# Side-chain replacements in a minibinder against an *Intestinibaculum porci* acetyltransferase

The target was an acetyltransferase from *Intestinibaculum porci*.

Target sequence: MSVRRVFQDPAGFAGVGDVRIETMVRHYDITLDQEFDDQDGLETRYILLLDDTLPVATCRLHLENEAKIERVSVLPAYQHQGLGSKLLQEAEAWLKELGYYHIVITSRDEAVGFYEKNGYKRMDKAPLDAGLFVCIYVEKELGE

Starting binder sequence: MLTERQKKIKKIRKVILSPKGLKVEEVKKLLEEVENDLEVLIALLLYLYMYIKAFGKEDVSEEIKEVYREIAEKAKKKEEENQ

Backbone model:
Amino acid sequence: MSVRRVFQDPAGFAGVGDVRIETMVRHYDITLDQEFDDQDGLETRYILLLDDTLPVATCRLHLENEAKIERVSVLPAYQHQGLGSKLLQEAEAWLKELGYYHIVITSRDEAVGFYEKNGYKRMDKAPLDAGLFVCIYVEKELGE
Amino acid sequence: MLTERQKKIKKIRKVILSPKGLKVEEVKKLLEEVENDLEVLIALLLYLYMYIKAFGKEDVSEEIKEVYREIAEKAKKKEEENQ
């Protein structure tokens, strides 16, 4: 299993697209413009996990005053093998290198437990209606 | 704040990923607008790749696949020019 930090990386971005198409577009029957938004592109950072040459898991990093990890996606056949936790670890390491120590995630309700096992805590904040899903805010402070 | 390049990429995404389907004439118009900027041309190629991947090669017109190949060749030539 290899890890790729995707930024201004056409081949990596194509791999990110492959994972998100298979997990969100095909699995949940969502249109491409519902899955991909204005934050997607060559100027955005992603973590990509590969099994040899096959893209199998990805997440998106959004960088502002606070950093967000978004669109955590793992191919169904690769789920429940620790790849989601691996994505978080790699994203957190990169965000820390970039100077971000406070991470926010908008989590679907069924995934909150996964983030809590990875050191995230629920924020005292109303759930977010993201259109297709209702999301819960979780946060983590990274140590020095 | 969006740069002119970022505005072009946003337009590409809106056109290529539209739920109403994609016509070859729309792709050709985009190509004319962006062919002189390698980064934007690469973005066009990548979004078109995602469109073709999502719908499968059998459900995408041969004309769209031909324009995809044309865009790939133009991007290769432009990359060689930039050294």

All structures and binding outcomes described here were predicted by computation, not measured.

## Arginine 13 to phenylalanine

This replacement in the binder's first helix was predicted to be severely damaging. Arg13 had rested against target Asp37 and Asp38, forming a salt bridge with the latter. The candidate could not be placed reliably on the target, plausibly because an uncharged ring suited this acidic loop poorly. The starting design remained the parent, the best design so far and the basis for the next candidate.

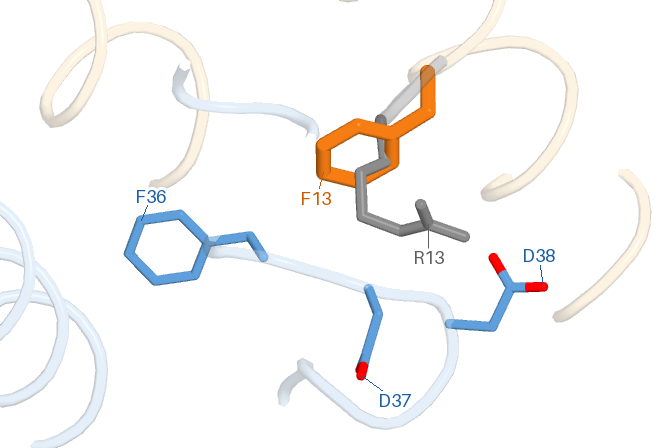
Arginine 13 to phenylalanine, overlaid on the parent's pose, with the old side chain gray, the new one orange, and target Phe36, Asp37 and Asp38 blue. These views use one predicted model apiece and draw its polar contacts as dashes; the text counts only contacts that most of the models share.

## Methionine 50 to phenylalanine and tyrosine 51 to threonine

With these replacements in the third helix, the candidate outperformed the parent in silico, and both were carried forward. Met50 had lain against target Phe13, Ile21 and Phe36. Phe50 kept those partners and reached Gly17, suggesting that the ring filled this hydrophobic patch more fully. Thr51, like the tyrosine, only grazed target Leu32.

Elsewhere, binder Leu46 gained contact with target Ala14, while hydrogen bonds from binder Tyr47 to target Asp40 and from binder Lys53 to target Arg26 were lost. Neither replacement was tested alone.

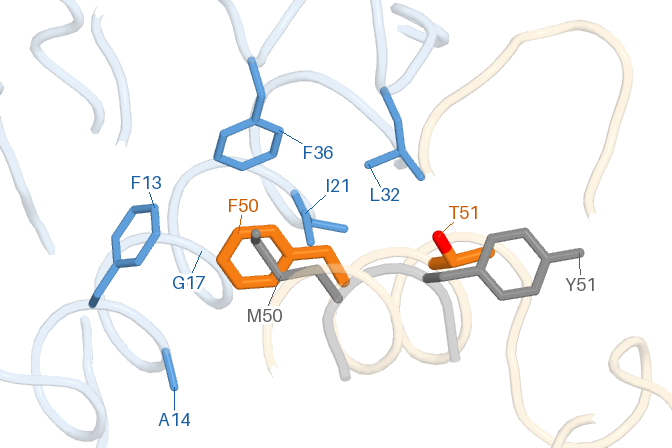
Methionine 50 to phenylalanine and tyrosine 51 to threonine, near target Phe13, Gly17, Ile21, Leu32 and Phe36.

## Lysine 53 to arginine

Predicted affinity was higher with this third-helix replacement, and the candidate became the parent. Lys53 had touched target Ile21 and formed a salt bridge with Asp18. Arg53 did the same and also paired with target Glu22. Its longer reach and broad guanidinium group probably let it span these acids on the target helix, outweighing the nearby positive charge of target Arg26.

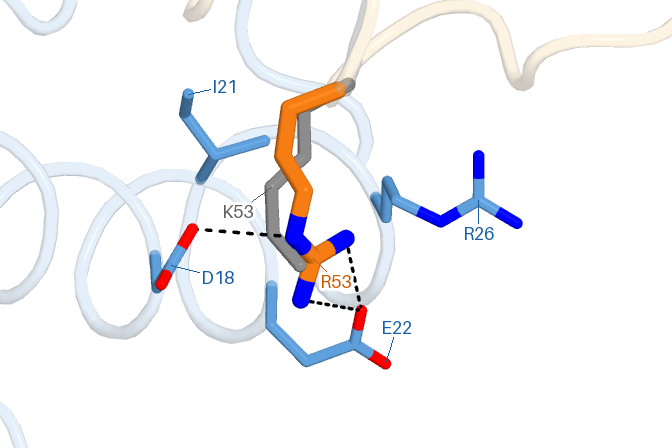
Lysine 53 to arginine, beside target Asp18, Ile21, Glu22 and Arg26.

## Isoleucine 12 to valine

Shortening this first-helix side chain was predicted to be harmless but brought no gain, so the parent was kept. Neither isoleucine nor valine made lasting contact with the target.

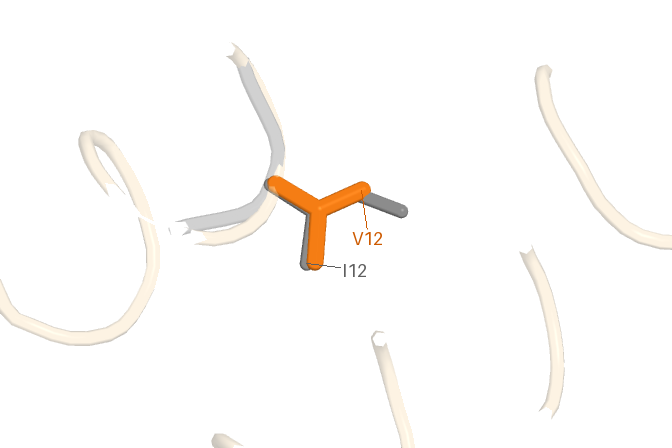
Isoleucine 12 to valine, with no target residue close enough to draw.

## Serine 18 to aspartate and alanine 75 to valine

The predicted effect was neutral, and the pair was not adopted. Binder position 18, in a loop, and position 75, in the fourth helix, had no persistent target partners before or after.

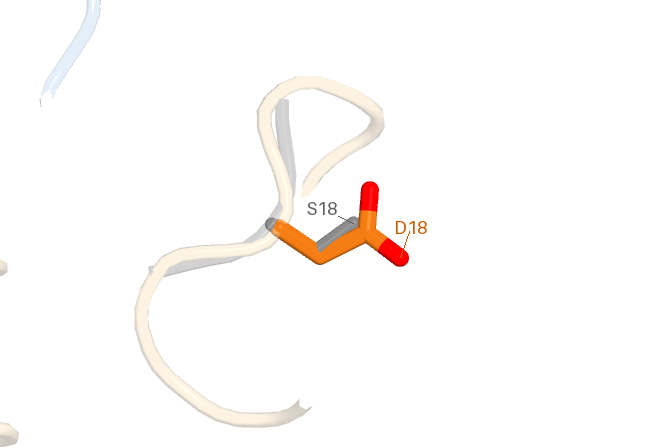
Serine 18 to aspartate, with no target residue within drawing range.

## Serine 18 to aspartate, leucine 45 to glutamate, arginine 53 to tyrosine and lysine 57 to glutamate

This candidate greatly underperformed the parent in silico and yielded no dependable bound structure. Of the replaced residues, only Arg53 had steadily engaged the target, and tyrosine could not reproduce its salt bridges to Asp18 and Glu22. New acids in the binder's loops and third helix may also have been repelled by the acidic target surface, but the contributions could not be separated.

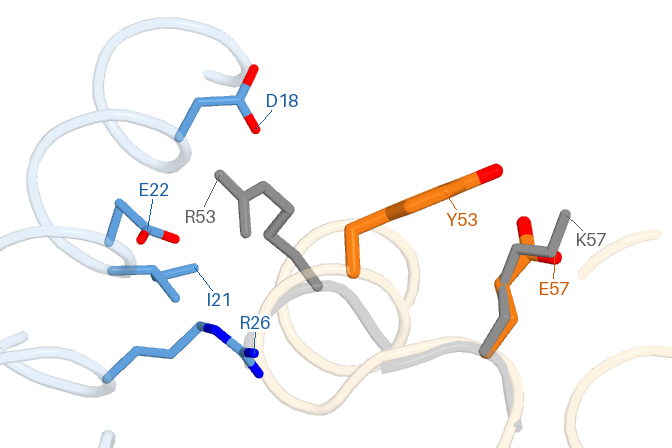
Arginine 53 to tyrosine and lysine 57 to glutamate, overlaid on the parent's pose with target Asp18, Ile21, Glu22 and Arg26.

## Threonine 51 to alanine and arginine 53 to glutamine

Predicted affinity was lower, and the parent stood. Ala51 brushed target Leu32 much as threonine had. Gln53 hydrogen-bonded to target Asp18 but gave up arginine's salt bridges and its contact with Ile21. A backbone hydrogen bond to target Arg26 shifted from binder Ala54 to Gln53, and binder Phe50 gained target Ala14. Losing the positive charge was the likeliest cost.

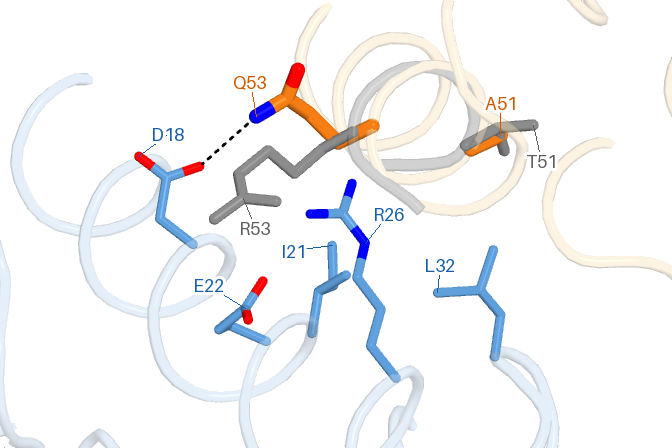
Arginine 53 to glutamine and threonine 51 to alanine, with target Asp18, Ile21, Glu22, Arg26 and Leu32.

## Valine 40 to alanine

This replacement was predicted to be tolerated, with no advantage to displace the parent. Although position 40 belonged to the binder's third helix, neither side chain there held a contact with the target.

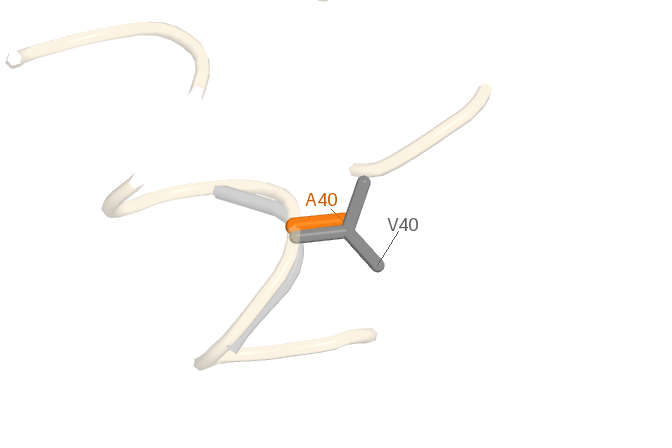
Valine 40 to alanine, with no target residue near enough to show.

## Arginine 13 to asparagine and phenylalanine 50 to isoleucine

The predicted effect was strongly negative, and no trustworthy complex emerged. In the parent, Arg13 had paired with target Asp38 and hydrogen-bonded to the backbone of Phe36, while Phe50 covered the hydrophobic patch. A short, neutral asparagine and a smaller, branched isoleucine may have weakened both regions at once.

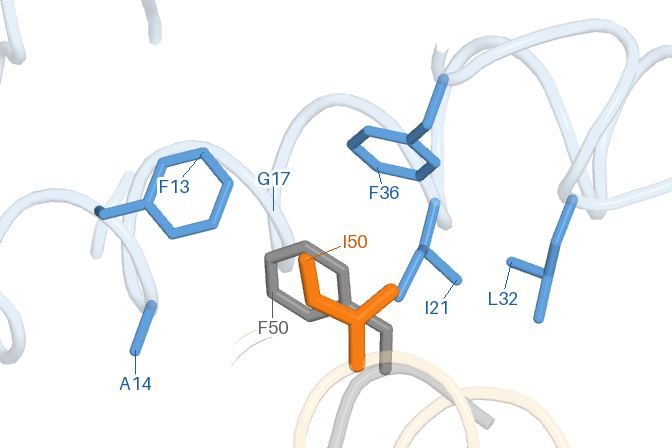
Phenylalanine 50 to isoleucine, among target Phe13, Gly17, Ile21 and Phe36.

## Isoleucine 42 to leucine and phenylalanine 50 to isoleucine

Together, these third-helix replacements were predicted to be very harmful. Ile50 retained target Phe13 and Phe36 but no longer reached Gly17 or Ile21. Binder Ile42 had sat against target Pro10, whereas Leu42 only skimmed Pro10 and the target's own Leu42. Gains elsewhere, including a hydrogen bond from binder Tyr47 to the backbone of target Asp40, did not compensate. Hydrophobic character was apparently insufficient without a matching shape.

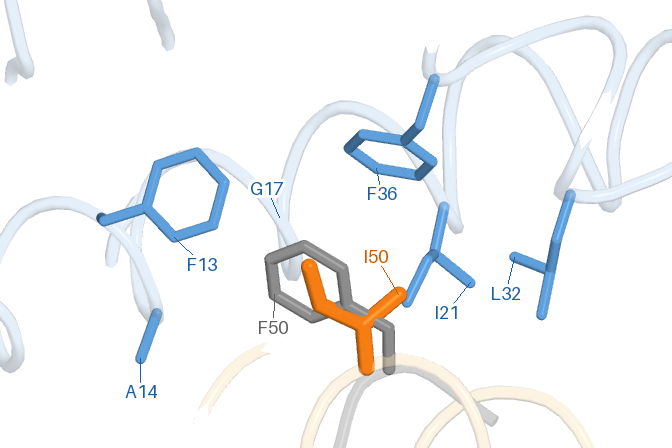
Phenylalanine 50 to isoleucine, facing target Phe13, Ala14, Gly17, Ile21, Leu32 and Phe36.

## Valine 15 to threonine, valine 40 to alanine, threonine 51 to arginine and phenylalanine 55 to isoleucine

The combination was predicted to be advantageous, and all four replacements passed into the new parent. Arg51 settled against target Leu32, which threonine had scarcely reached, probably by using the long hydrocarbon portion of its side chain. Binder positions 15, in the first helix, and 40 still lacked steady contacts, and Ile55, in the third helix, grazed target Arg26 as phenylalanine had. Arg51 offered the most visible explanation, but no candidate isolated it.

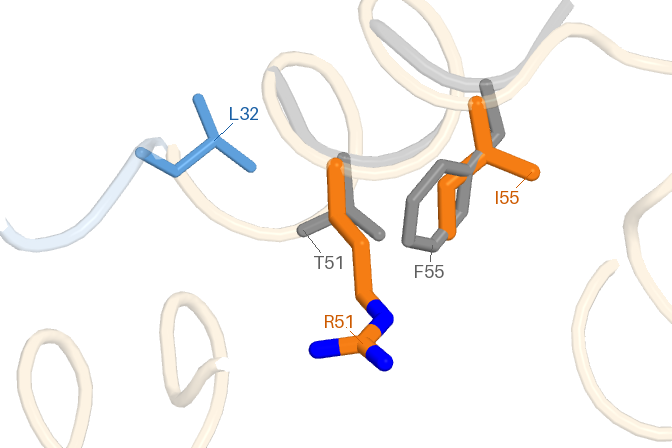
Threonine 51 to arginine and phenylalanine 55 to isoleucine, with target Leu32.

## Leucine 17 to tyrosine and glutamate 39 to arginine

Predicted affinity was far lower than the parent's, and the binding arrangement was uncertain. Leu17, in the first helix, had nestled against target Leu32 and Phe36, where tyrosine may have been too bulky. Glu39, in the third helix, had lain near target Glu43, so reversing its charge could in principle have relieved a repulsion. Any such benefit went unseen in this pair.

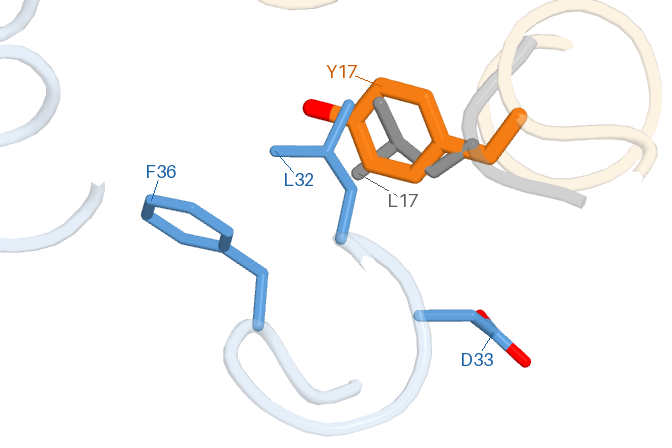
Leucine 17 to tyrosine, beside target Leu32, Asp33 and Phe36.

## Glutamate 39 to aspartate, isoleucine 42 to glutamate, leucine 46 to isoleucine and arginine 53 to lysine

In silico, this third-helix candidate underperformed by a wide margin. Asp39 still put a negative charge near target Glu43, and Glu42 made only glancing contact with target Pro10, where isoleucine had packed. Ile46 kept target Pro10 but exchanged Ala14 and Leu42 for Phe13. Lys53 lost the salt bridge to target Glu22, undoing an earlier gain, and the altered hydrophobic packing probably added to the cost.

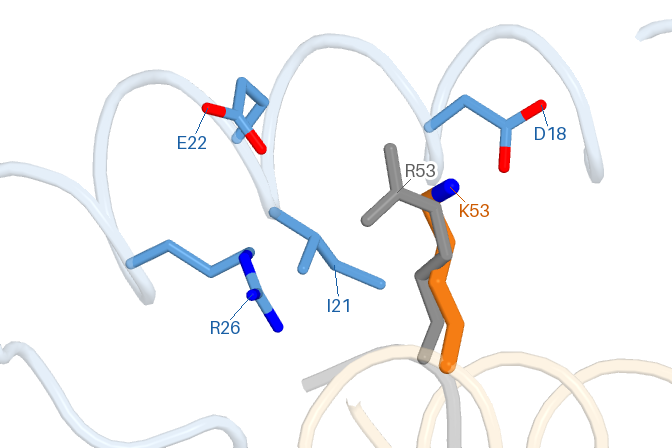
Arginine 53 to lysine, near target Asp18, Ile21, Glu22 and Arg26.

## Phenylalanine 50 to tryptophan

Enlarging this ring was predicted to be highly damaging. Trp50 touched the same target residues as Phe50, namely Phe13, Gly17, Ile21 and Phe36, so its own contacts did not explain the result. Its neighbors gained some contacts and lost others: binder Leu46 lost target Leu42, Arg53 lost target Ile21, and Ala54 lost its backbone hydrogen bond to target Arg26. The larger indole may have disturbed the seating of the helix.

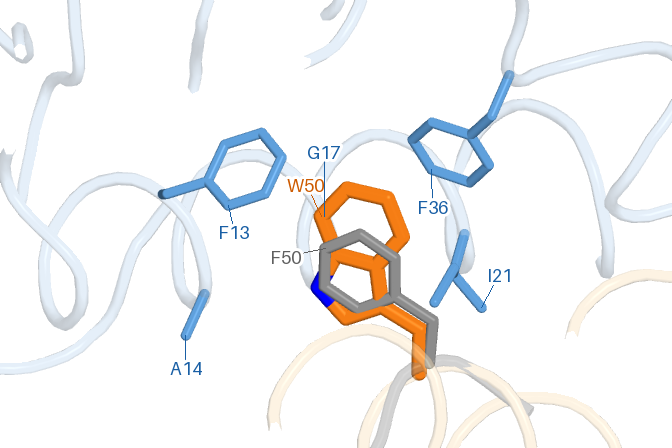
Phenylalanine 50 to tryptophan, among target Phe13, Ala14, Gly17, Ile21 and Phe36.

## Leucine 17 to glutamine and tyrosine 47 to tryptophan

This pair had a negative predicted effect and was not retained. Gln17 hydrogen-bonded to the backbone of target Leu32 and touched Asp33, but lost leucine's contact with Phe36. In the third helix, Trp47 pressed against target Phe13, Phe36 and Asp40, whereas tyrosine had made only marginal contacts. Binder Phe50 also lost target Phe36, suggesting that the new interactions came at the expense of more useful ones.

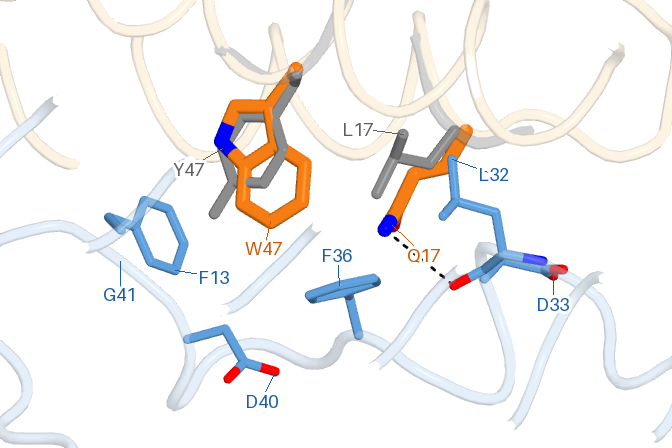
Leucine 17 to glutamine and tyrosine 47 to tryptophan, with target Phe13, Leu32, Asp33, Phe36 and Asp40.

## Lysine 10 to arginine, phenylalanine 50 to lysine, alanine 54 to valine and isoleucine 55 to tryptophan

The candidate's predicted affinity was much lower, with no reliable placement on the target. Arginine preserved the charge with which first-helix Lys10 had paired with target Asp38. Lys50, however, would have brought a charge into the hydrophobic patch. Added bulk at binder positions 54 and 55 may also have crowded target Arg26 and Leu32, which Ala54 had contacted.

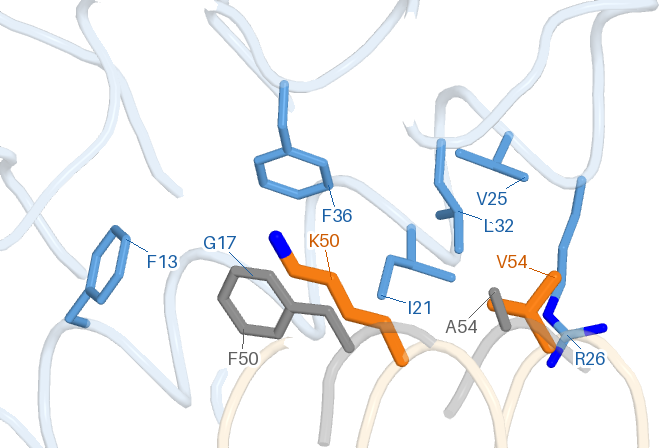
Phenylalanine 50 to lysine and alanine 54 to valine, with target Phe13, Ile21, Arg26, Leu32 and Phe36.

## Arginine 13 to asparagine, leucine 17 to serine, glutamate 39 to methionine and leucine 46 to phenylalanine

These replacements were predicted to be severely harmful and left the complex poorly defined. Asn13 could not form arginine's salt bridge with target Asp38, and Ser17 offered little surface to target Leu32 and Phe36. Phe46 may have been too large for leucine's place among target Pro10, Ala14 and Leu42. Removing the binder's negative charge near target Glu43 did not rescue the combination.

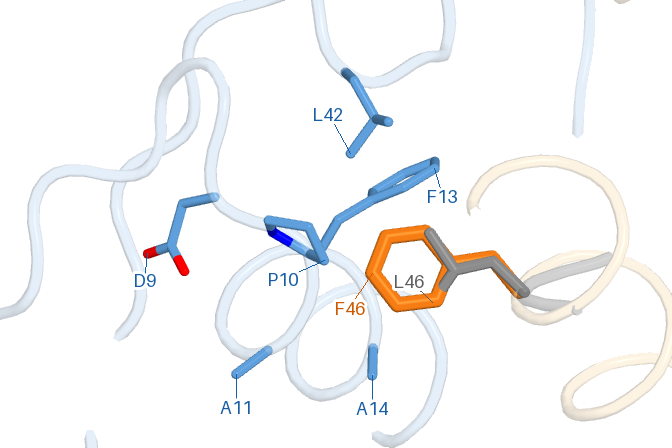
Leucine 46 to phenylalanine, overlaid on the parent's pose with target Pro10, Phe13, Ala14 and Leu42.

## Leucine 46 to methionine and phenylalanine 50 to alanine

The candidate underperformed markedly in silico, leaving the parent in place. Ala50 lost the ring's packing and merely brushed target Ile21 and Leu32, probably leaving the patch underfilled. Met46 kept target Pro10 but traded Ala14 and Leu42 for Phe13. Polar contacts suffered too, as binder Tyr49 lost its hydrogen bond to target Asp18 and Arg53 its salt bridge to target Glu22.

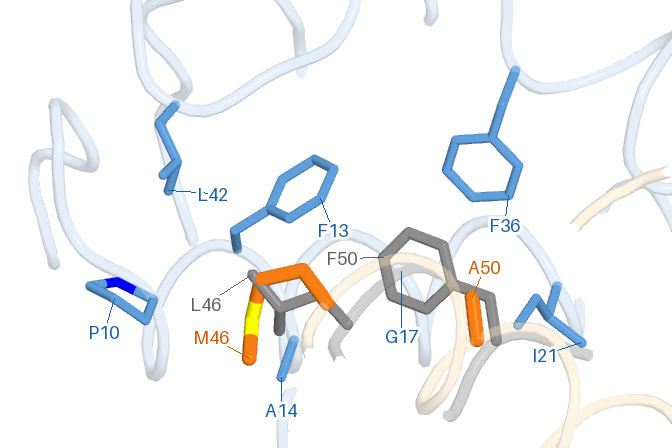
Leucine 46 to methionine and phenylalanine 50 to alanine, with target Pro10, Phe13, Ala14, Ile21, Phe36 and Leu42.

## The final design and what the predictions favored

The best design was the candidate that combined Thr15, Ala40, Arg51 and Ile55 with the inherited Phe50 and Arg53. It far outperformed the starting binder in silico, and its interface was predicted with confidence.

Final binder sequence: MLTERQKKIKKIRKTILSPKGLKVEEVKKLLEEVENDLEALIALLLYLYFRIRAIGKEDVSEEIKEVYREIAEKAKKKEEENQ

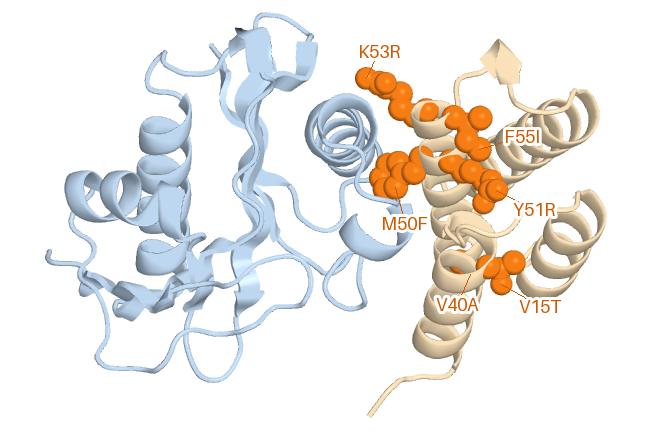
The final complex, with the target pale blue, the binder pale orange, and side chains that differ from the start as orange spheres.

The predictions favored a closely fitted hydrophobic center, with phenylalanine at binder position 50 against target Phe13, Gly17, Ile21 and Phe36. Around it, aliphatic Leu17, Ile42 and Leu46 covered neighboring nonpolar surface, while long Arg51 and small Ala54 met target Leu32. These surrounding positions were changed only in combinations, so their individual requirements were less certain.

At the acidic edges, the predictions favored positive side chains, above all binder Arg53 for target Asp18 and Glu22, and binder Arg13, accompanied by Lys10, for target Asp38. Binder Tyr49, which was never varied, supplied a hydrogen bond to target Asp18.

The changes to avoid were loss of Arg13 or Arg53 and a smaller, larger or charged substitute for Phe50. Candidates with polar residues at binder position 17 or 42 also fared poorly, while replacements confined to positions outside the interface left predicted affinity essentially unchanged.